# Reviewing a minibinder for a Streptomyces superoxide dismutase maturation protease

The target is the Streptomyces maturation protease for nickel-type superoxide dismutase.

Target sequence: MVDRARQGGQFGLAEVSGPSMVPTLLHGDRLVVRYGAPVRPGAVVVLRHPFQQDLLVVKRAVERRPGGWWVLGDNPYNATGDSTDYGTVPEELVLATAVLRLRPPPAGQRSLRARLSWAVSALRPLRADSSASSRLRAR

The binder is an 83-residue miniprotein with two helices.

Starting sequence: DINYLKKVLKYFIKFTKKNKKEFKKYKKHLKKELKKAEKKIEDEEGDEEENKFFAYELKLKIKDIDNIDEHVDFYKDLLKKLN

This is the structural model for those sequences.
Amino acid sequence: MVDRARQGGQFGLAEVSGPSMVPTLLHGDRLVVRYGAPVRPGAVVVLRHPFQQDLLVVKRAVERRPGGWWVLGDNPYNATGDSTDYGTVPEELVLATAVLRLRPPPAGQRSLRARLSWAVSALRPLRADSSASSRLRAR
Amino acid sequence: DINYLKKVLKYFIKFTKKNKKEFKKYKKHLKKELKKAEKKIEDEEGDEEENKFFAYELKLKIKDIDNIDEHVDFYKDLLKKLN
């Protein structure tokens, strides 16, 4: 669930809440989002919940369907709040594409090894990955 | 906050460039840890879900290191677009 996605200009910053995108996104992760960007299969998107107009959610746009996108959470053990519940999401409700994930540092980051570990995991470009859902579910 | 994002991006571009050899060493360490995690999954040791999540995160970190120049280019491009 995205706490605040709206910013001036083309880019915004949002915070991830809840488990539906685990392991791709964890609670507390921040997202750099781009409004108006073309949505591609496998992109992580911010969308307006079709039945709760003020609610913004983060899902993966896994398949284009007539009139919009079939979206799924990446967490196979949390299959609610996506297209399995509300069907195809109209294109106008898909507001932004998430392009980068920011993760806060763990406590006690002191050694070079720990700084390298944090740096590798702190920023991750979010590319359209049409196979991510299949890989996670095959486990 | 866009200014915060700019600071974070600049930091990681600089840190990554300065420490490329250390990232290669860290990748070797991650590959060893991944083999251990995969052995635990094969032998059905411990919690299967936790071990699979741990292995998945290791694979992503290794991939991030393999693509580090591409990621730096992405961060530089993003900085340009934020201005």

The site combines a target helix running from L112 to S121, strands bearing F11, V32, L100, L102, L123 and R124, and loops bearing P23 and Y77. The binder's first helix lies mainly along the target helix, while its second reaches the strands and loops.

All structures and effects of edits described here are computed predictions, not measurements. Each design is made from, and compared with, the best one so far, called the baseline.

## L to M at position 60

Binder L60, in the second helix, rests against target R124. The predicted outcome of this edit is an improvement in engagement of the target, and it enters the baseline.

Methionine keeps the contact, and binder E57 gains a salt bridge to target R103. A flexible, uncharged side chain may fit better along the arginine's hydrocarbon stem.

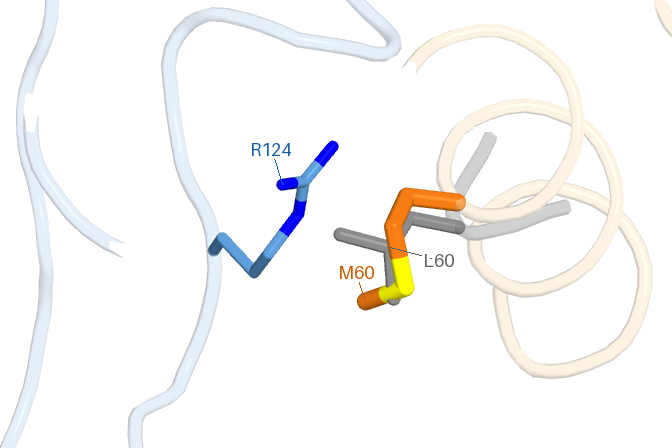
L to M at position 60 beside target R124, with the old side chain gray, the new one orange and target residues blue. In every panel, a dashed line is a polar contact in that particular model; the text goes by what most predictions agree on, which may be fewer bonds.

## L to T at position 9

Binder L9, in the first helix, only grazes target L100 and L123. The prediction is a loss of affinity, so leucine stays.

Threonine brushes just L123, and binder Y26 loses touch with target V120. Small, polar and branched near the backbone, threonine may support the helix and its hydrophobic face less well.

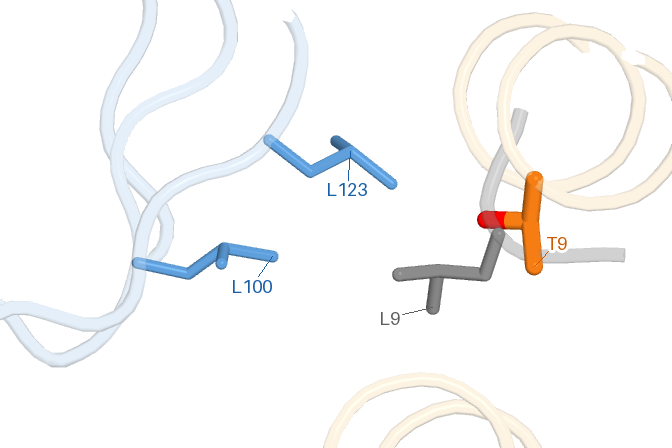
L to T at position 9, with target L100 and L123.

## M to K at position 60

Binder M60 lies against target R124. With lysine installed, the design is expected to be an inferior binder, and methionine is retained.

Lysine still reaches R124 but brings a positive charge next to it. Taken together, leucine, methionine and lysine suggest that this position suits a flexible side chain provided it does not repel the arginine.

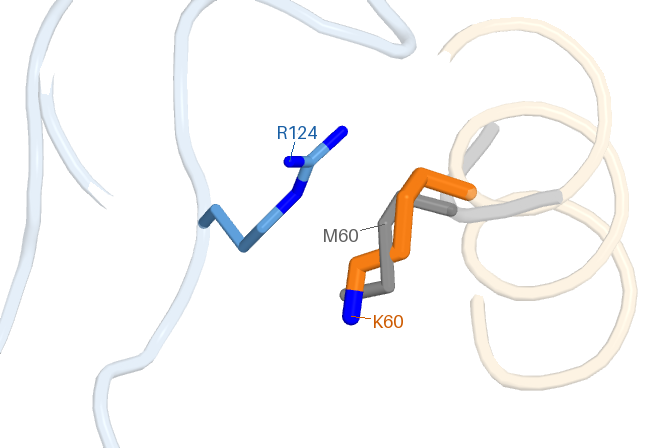
M to K at position 60, with target R124.

## Y to V at position 11

Binder Y11 leans on W118 of the target helix. The edit makes predicted binding little different, and the baseline stands.

Valine has no lasting contact with the target. The aromatic pairing therefore seems to contribute less than its size would suggest.

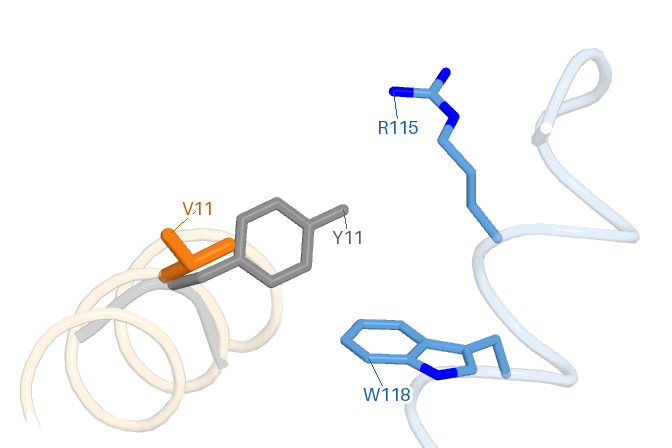
Y to V at position 11, with target R115 and W118.

## D to Y at position 1 and L to F at position 5

Binder D1, at the chain's tip, skims target L13, and binder L5 sits against target V32. The computed outcome of the pair is a loss, and neither edit is kept.

Tyrosine settles onto L13, and phenylalanine touches target L102 as well as V32, but the salt bridge from binder E57 to target R103 disappears. The added bulk may shift the binder, though the two edits cannot be judged separately.

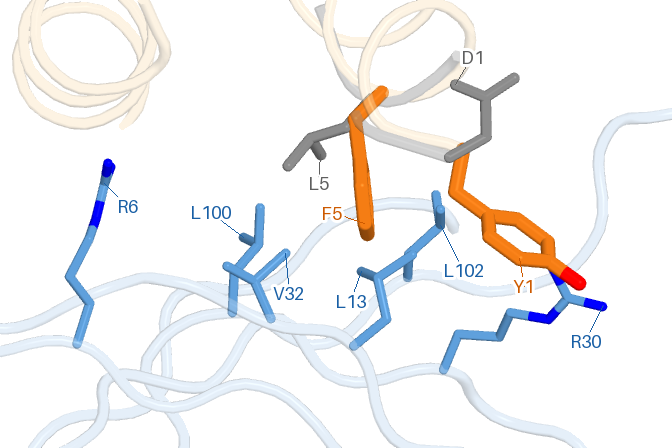
L to F at position 5 and D to Y at position 1, with target R6, L13, R30, V32, L100 and L102.

## F to Y at position 12

Binder F12 covers target A119 and L123. Predicted affinity is essentially unchanged, so the edit is not adopted.

Tyrosine covers the same residues, and its hydroxyl makes no new hydrogen bond to the target. The extra polar group appears tolerated but unused.

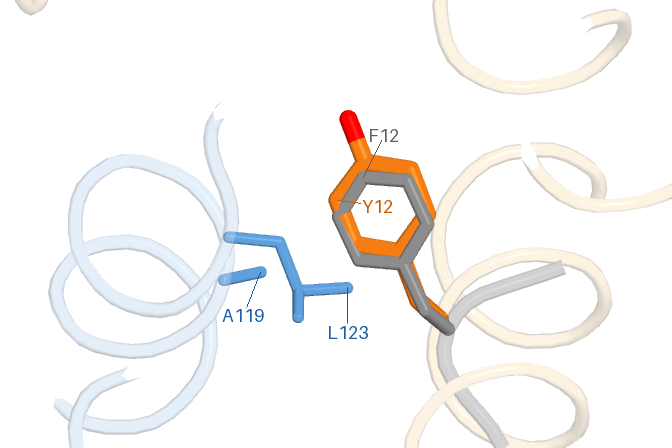
F to Y at position 12, with target A119 and L123.

## V to I at position 8 and E to R at position 57

Binder V8 touches target L123, and binder E57 forms a salt bridge with target R103. With both edits, the design is modelled as a poorer binder and is set aside.

Isoleucine keeps the L123 contact, whereas arginine finds no stable partner on the target. Reversing the charge near target arginines is the likelier cause, but neither edit is tested alone.

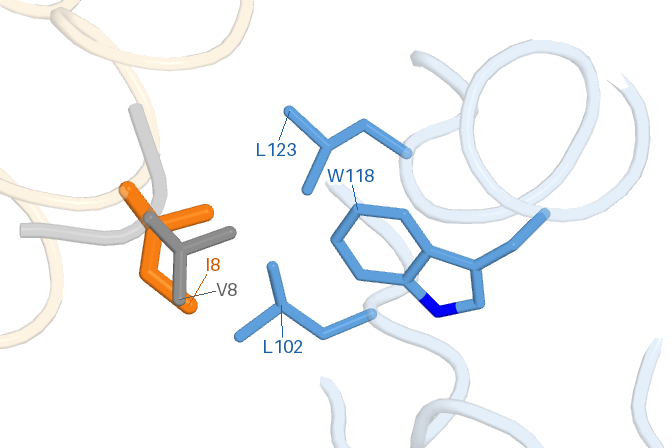
V to I at position 8, with target L102, W118 and L123.

## Y to K at position 4

Binder Y4 rests on L102 in a target strand. The edit leaves expected binding about as strong as before, and tyrosine stays.

Lysine does not hold on to the target, but binder L5 takes up contact with L102. That neighbor may compensate for the missing ring.

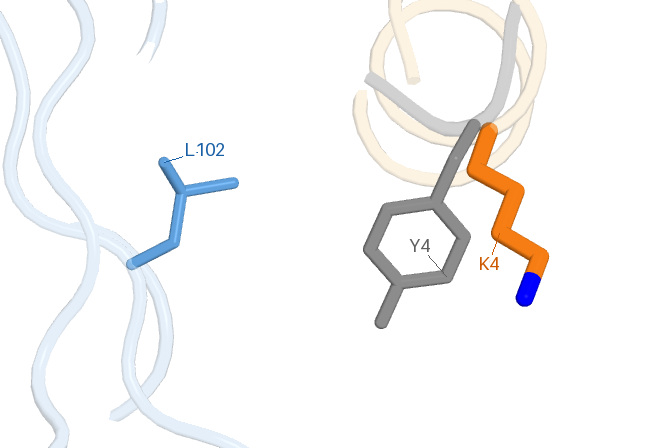
Y to K at position 4, with target L102.

## D to L at position 1 and F to W at position 74

Binder D1 lightly touches target L13, while binder F74 nestles against target V99, L100 and P125. The predicted result for engagement is a loss, and both edits are dropped.

Leucine reaches target A5 and L13, and tryptophan keeps phenylalanine's partners. Elsewhere, binder H29 loses its hydrogen bond to target R113. The larger ring may displace the binder, but the leucine could equally be responsible.

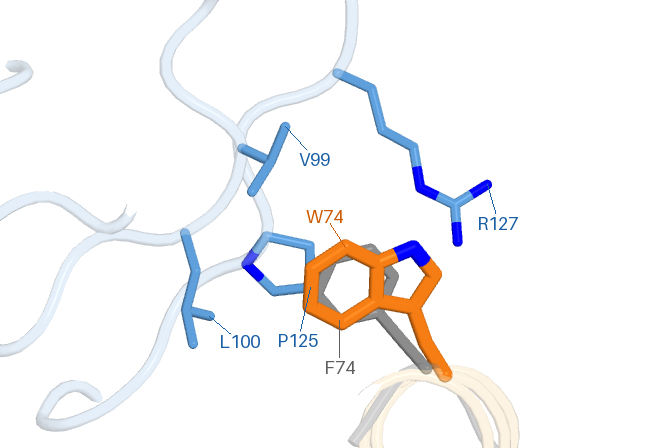
F to W at position 74, with target V99, L100, P125 and R127.

## K to Q at position 61

Binder K61 hydrogen-bonds to target S117 and lies against V120 and S121. The prediction is a gain of affinity, and glutamine joins M60 in the baseline.

Glutamine keeps only the V120 contact, while binder F53 picks up target P76 and Y77. Removing a positive charge near target R124 plausibly outweighs the lost hydrogen bond.

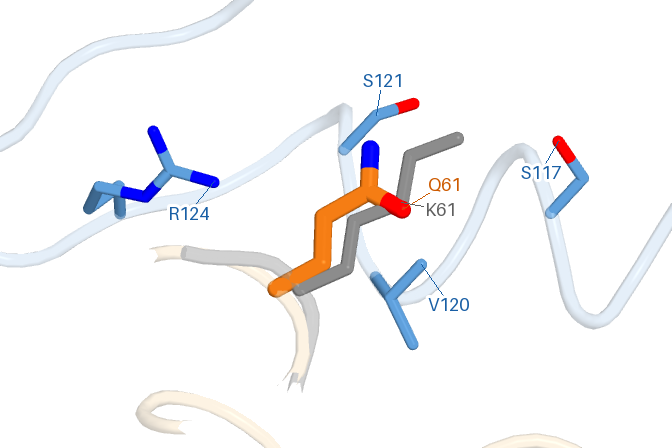
K to Q at position 61, with target S117, V120, S121 and R124.

## D to S at position 1 and F to N at position 12

Binder D1 sits at the fringe of target L13, and binder F12 lies over target A119 and L123. With these edits installed, the design is expected to be a superior binder, and both are carried forward.

Serine only brushes target L13 and R30. Asparagine stays against L123 and hydrogen-bonds to the backbone of A119, while binder Y75 regains a hydrogen bond to the backbone of L123. A short amide may reach backbone that neither aromatic side chain could bond to, although the credit belongs to the pair.

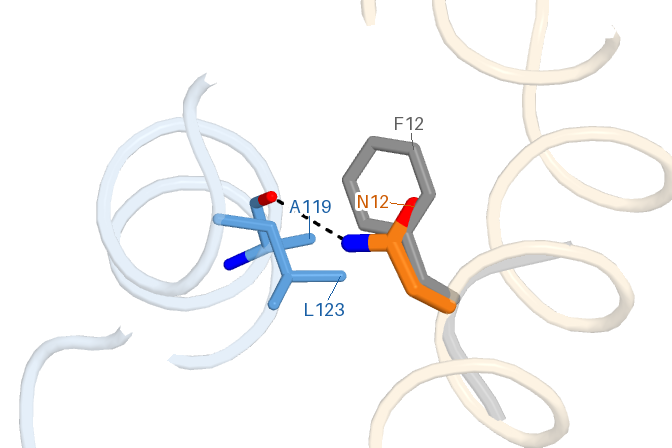
F to N at position 12, with target A119 and L123.

## Y to F at position 4

Binder Y4 still contacts target L102. Removing its hydroxyl makes predicted binding no different to speak of, and the baseline is unchanged.

Phenylalanine leaves L102 and just skims target R30. As with lysine, losing this contact appears to cost little.

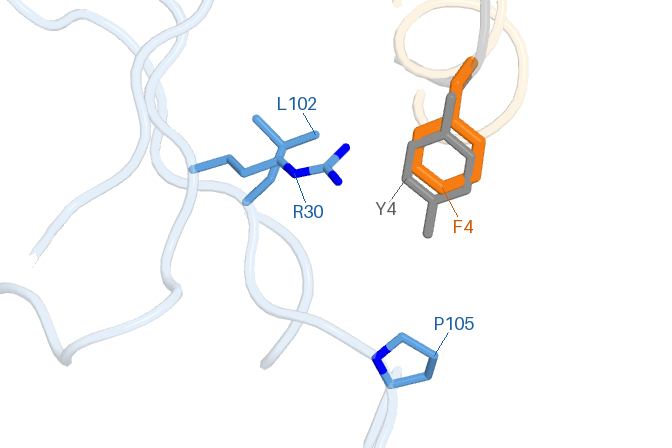
Y to F at position 4, with target R30, L102 and P105.

## E to Q at position 48

Binder E48, in the second helix, makes glancing contact with target Y77. The computed outcome is no real change, so glutamate remains.

Glutamine has no persistent target partner. The position is probably too peripheral for its charge to matter.

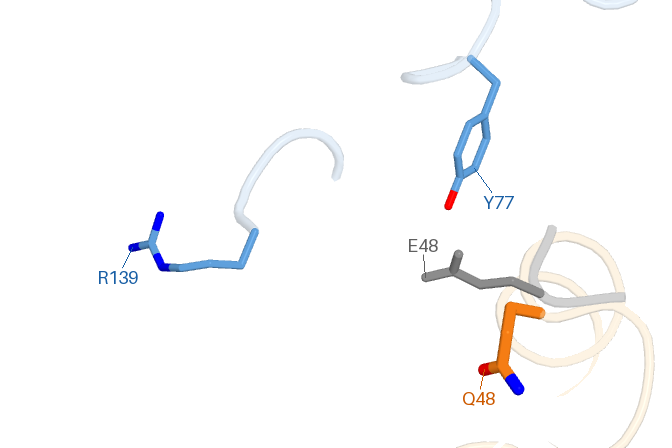
E to Q at position 48, with target Y77 and R139.

## E to R at position 49

Binder E49 lies against Y77 in a target loop. Predicted affinity stays about level, and the edit is not kept.

Arginine rests on the same ring. The contact likely uses the hydrocarbon part of either side chain, making the sign of the charge unimportant here.

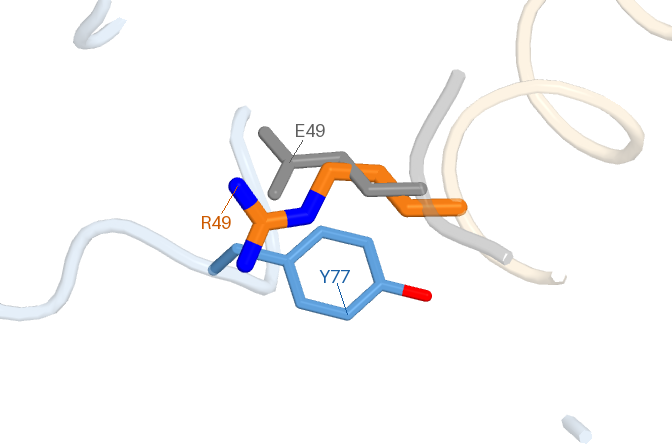
E to R at position 49, with target Y77.

## F to I at position 23

Binder F23 spans L116, A119 and V120 on the target helix. With isoleucine, the design is modelled as a roughly equivalent binder, and phenylalanine stays.

Isoleucine only grazes L116, and binder F15 and E22 lose target R115 and L112, respectively. The contacts do not explain why so much packing can go at so little cost.

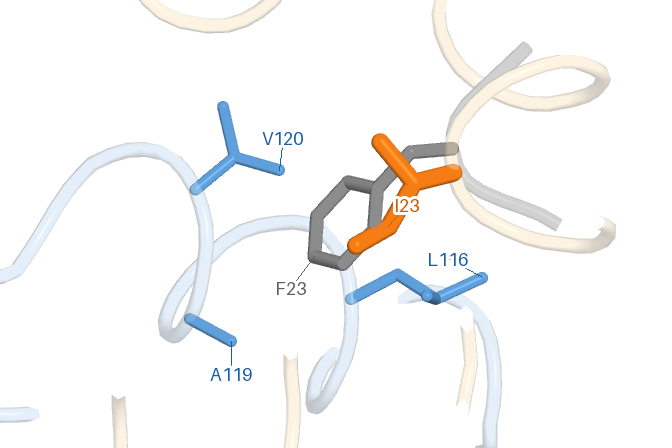
F to I at position 23, with target L116, A119 and V120.

## F to L at position 15

Binder F15 sits against target R115, L116 and A119. The edit leaves expected binding strength much the same, and the baseline holds.

Leucine touches target R115 and W118, while binder N19 closes onto L116. This surface seems able to accept more than one hydrophobic arrangement.

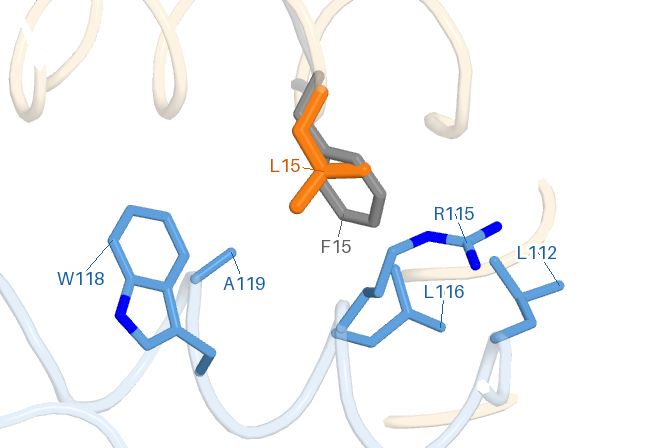
F to L at position 15, with target L112, R115, L116, W118 and A119.

## N to S at position 19

Binder N19 lies at the edge of target L112 and L116. The predicted effect on engagement is negligible, so asparagine is retained.

Serine just brushes L116. Exchanging one small polar residue for another probably matters little where contact is so light.

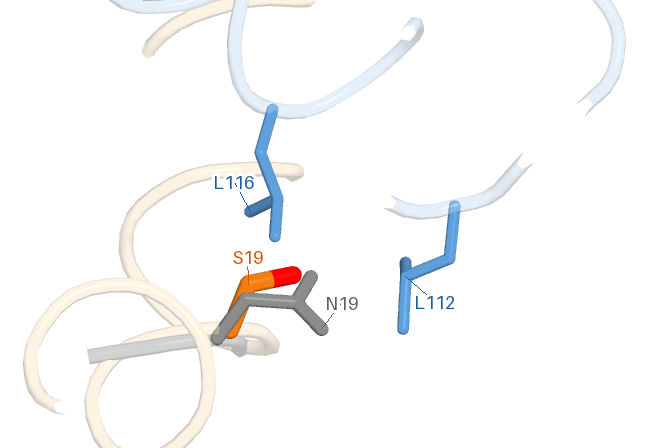
N to S at position 19, with target L112 and L116.

## Y to F at position 75

Binder Y75 fits against target L100, L123 and P125 and hydrogen-bonds to the backbone of L123. The prediction is no appreciable change in affinity, and tyrosine stays.

Phenylalanine preserves the packing without the hydrogen bond, which suggests that the hydroxyl is dispensable.

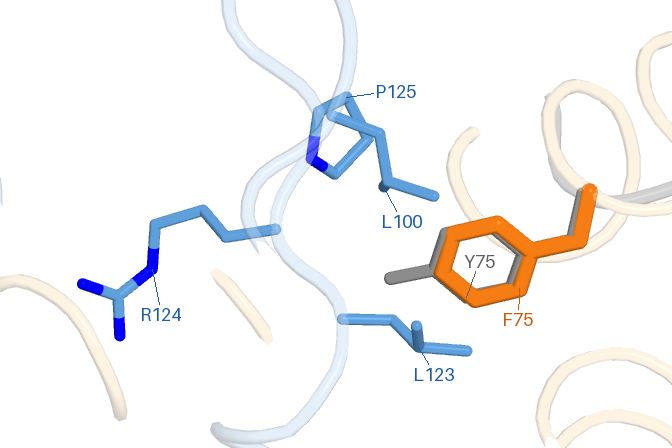
Y to F at position 75, with target L100, L123, R124 and P125.

## N to I at position 19 and Y to M at position 56

Binder N19 skims target L112 and L116, and binder Y56 rests on target P23 and L136. With both edits, the design is expected to bind about equally well, and neither is adopted.

Isoleucine sits more firmly on L116, and methionine keeps tyrosine's partners. Both edits may be neutral, or their effects may cancel.

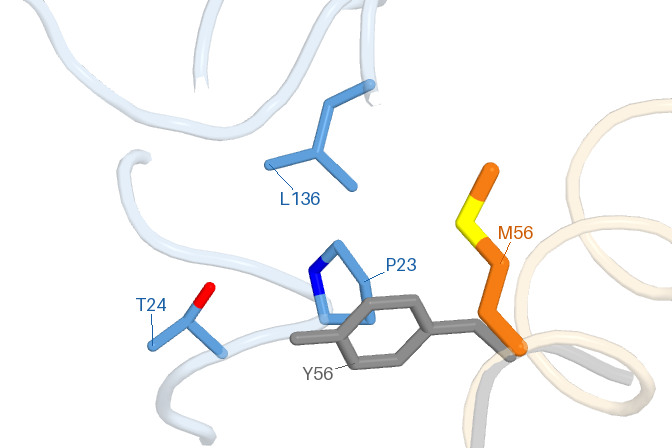
Y to M at position 56, with target P23, T24 and L136.

## The best design and what the target favors

The best design carries D to S at position 1, F to N at position 12, L to M at position 60 and K to Q at position 61. It is predicted to bind far better than the start, with a confidently modelled interface.

Final sequence: SINYLKKVLKYNIKFTKKNKKEFKKYKKHLKKELKKAEKKIEDEEGDEEENKFFAYELKMQIKDIDNIDEHVDFYKDLLKKLN

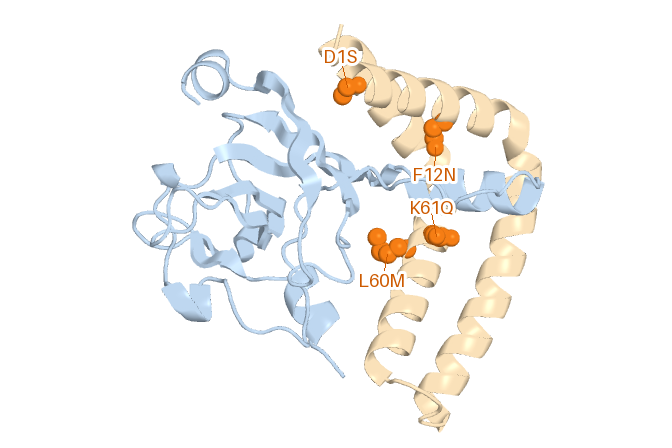
The final complex, with the target pale blue, the binder pale orange and side chains that differ from the start as orange spheres.

The predictions favor a broad hydrophobic face. Binder F15, F23 and Y26 cover the target helix, F74 and Y75 meet target L100 and P125, L78 and L82 meet target F11, and F53 and Y56 meet target P23. Several of these binder residues are never edited, so their importance is inferred from contacts alone. Smaller hydrophobic residues are tolerated at binder positions 11, 15 and 23, and the variants tried at 4, 19, 48 and 49 change little.

The clearest preference concerns charge near target R103 and R124. The best design pairs these arginines with acidic binder residues, E57 reaching both and D64 reaching R124, and does best with flexible, uncharged methionine at 60 and neutral glutamine at 61. At binder position 12, a backbone-bonding asparagine is favored, at least alongside serine at 1.

The predictions argue against lysine at binder position 60 or 61 and threonine in place of L9. From paired edits only, they also caution against arginine at 57 and added bulk at 1, 5 or 74.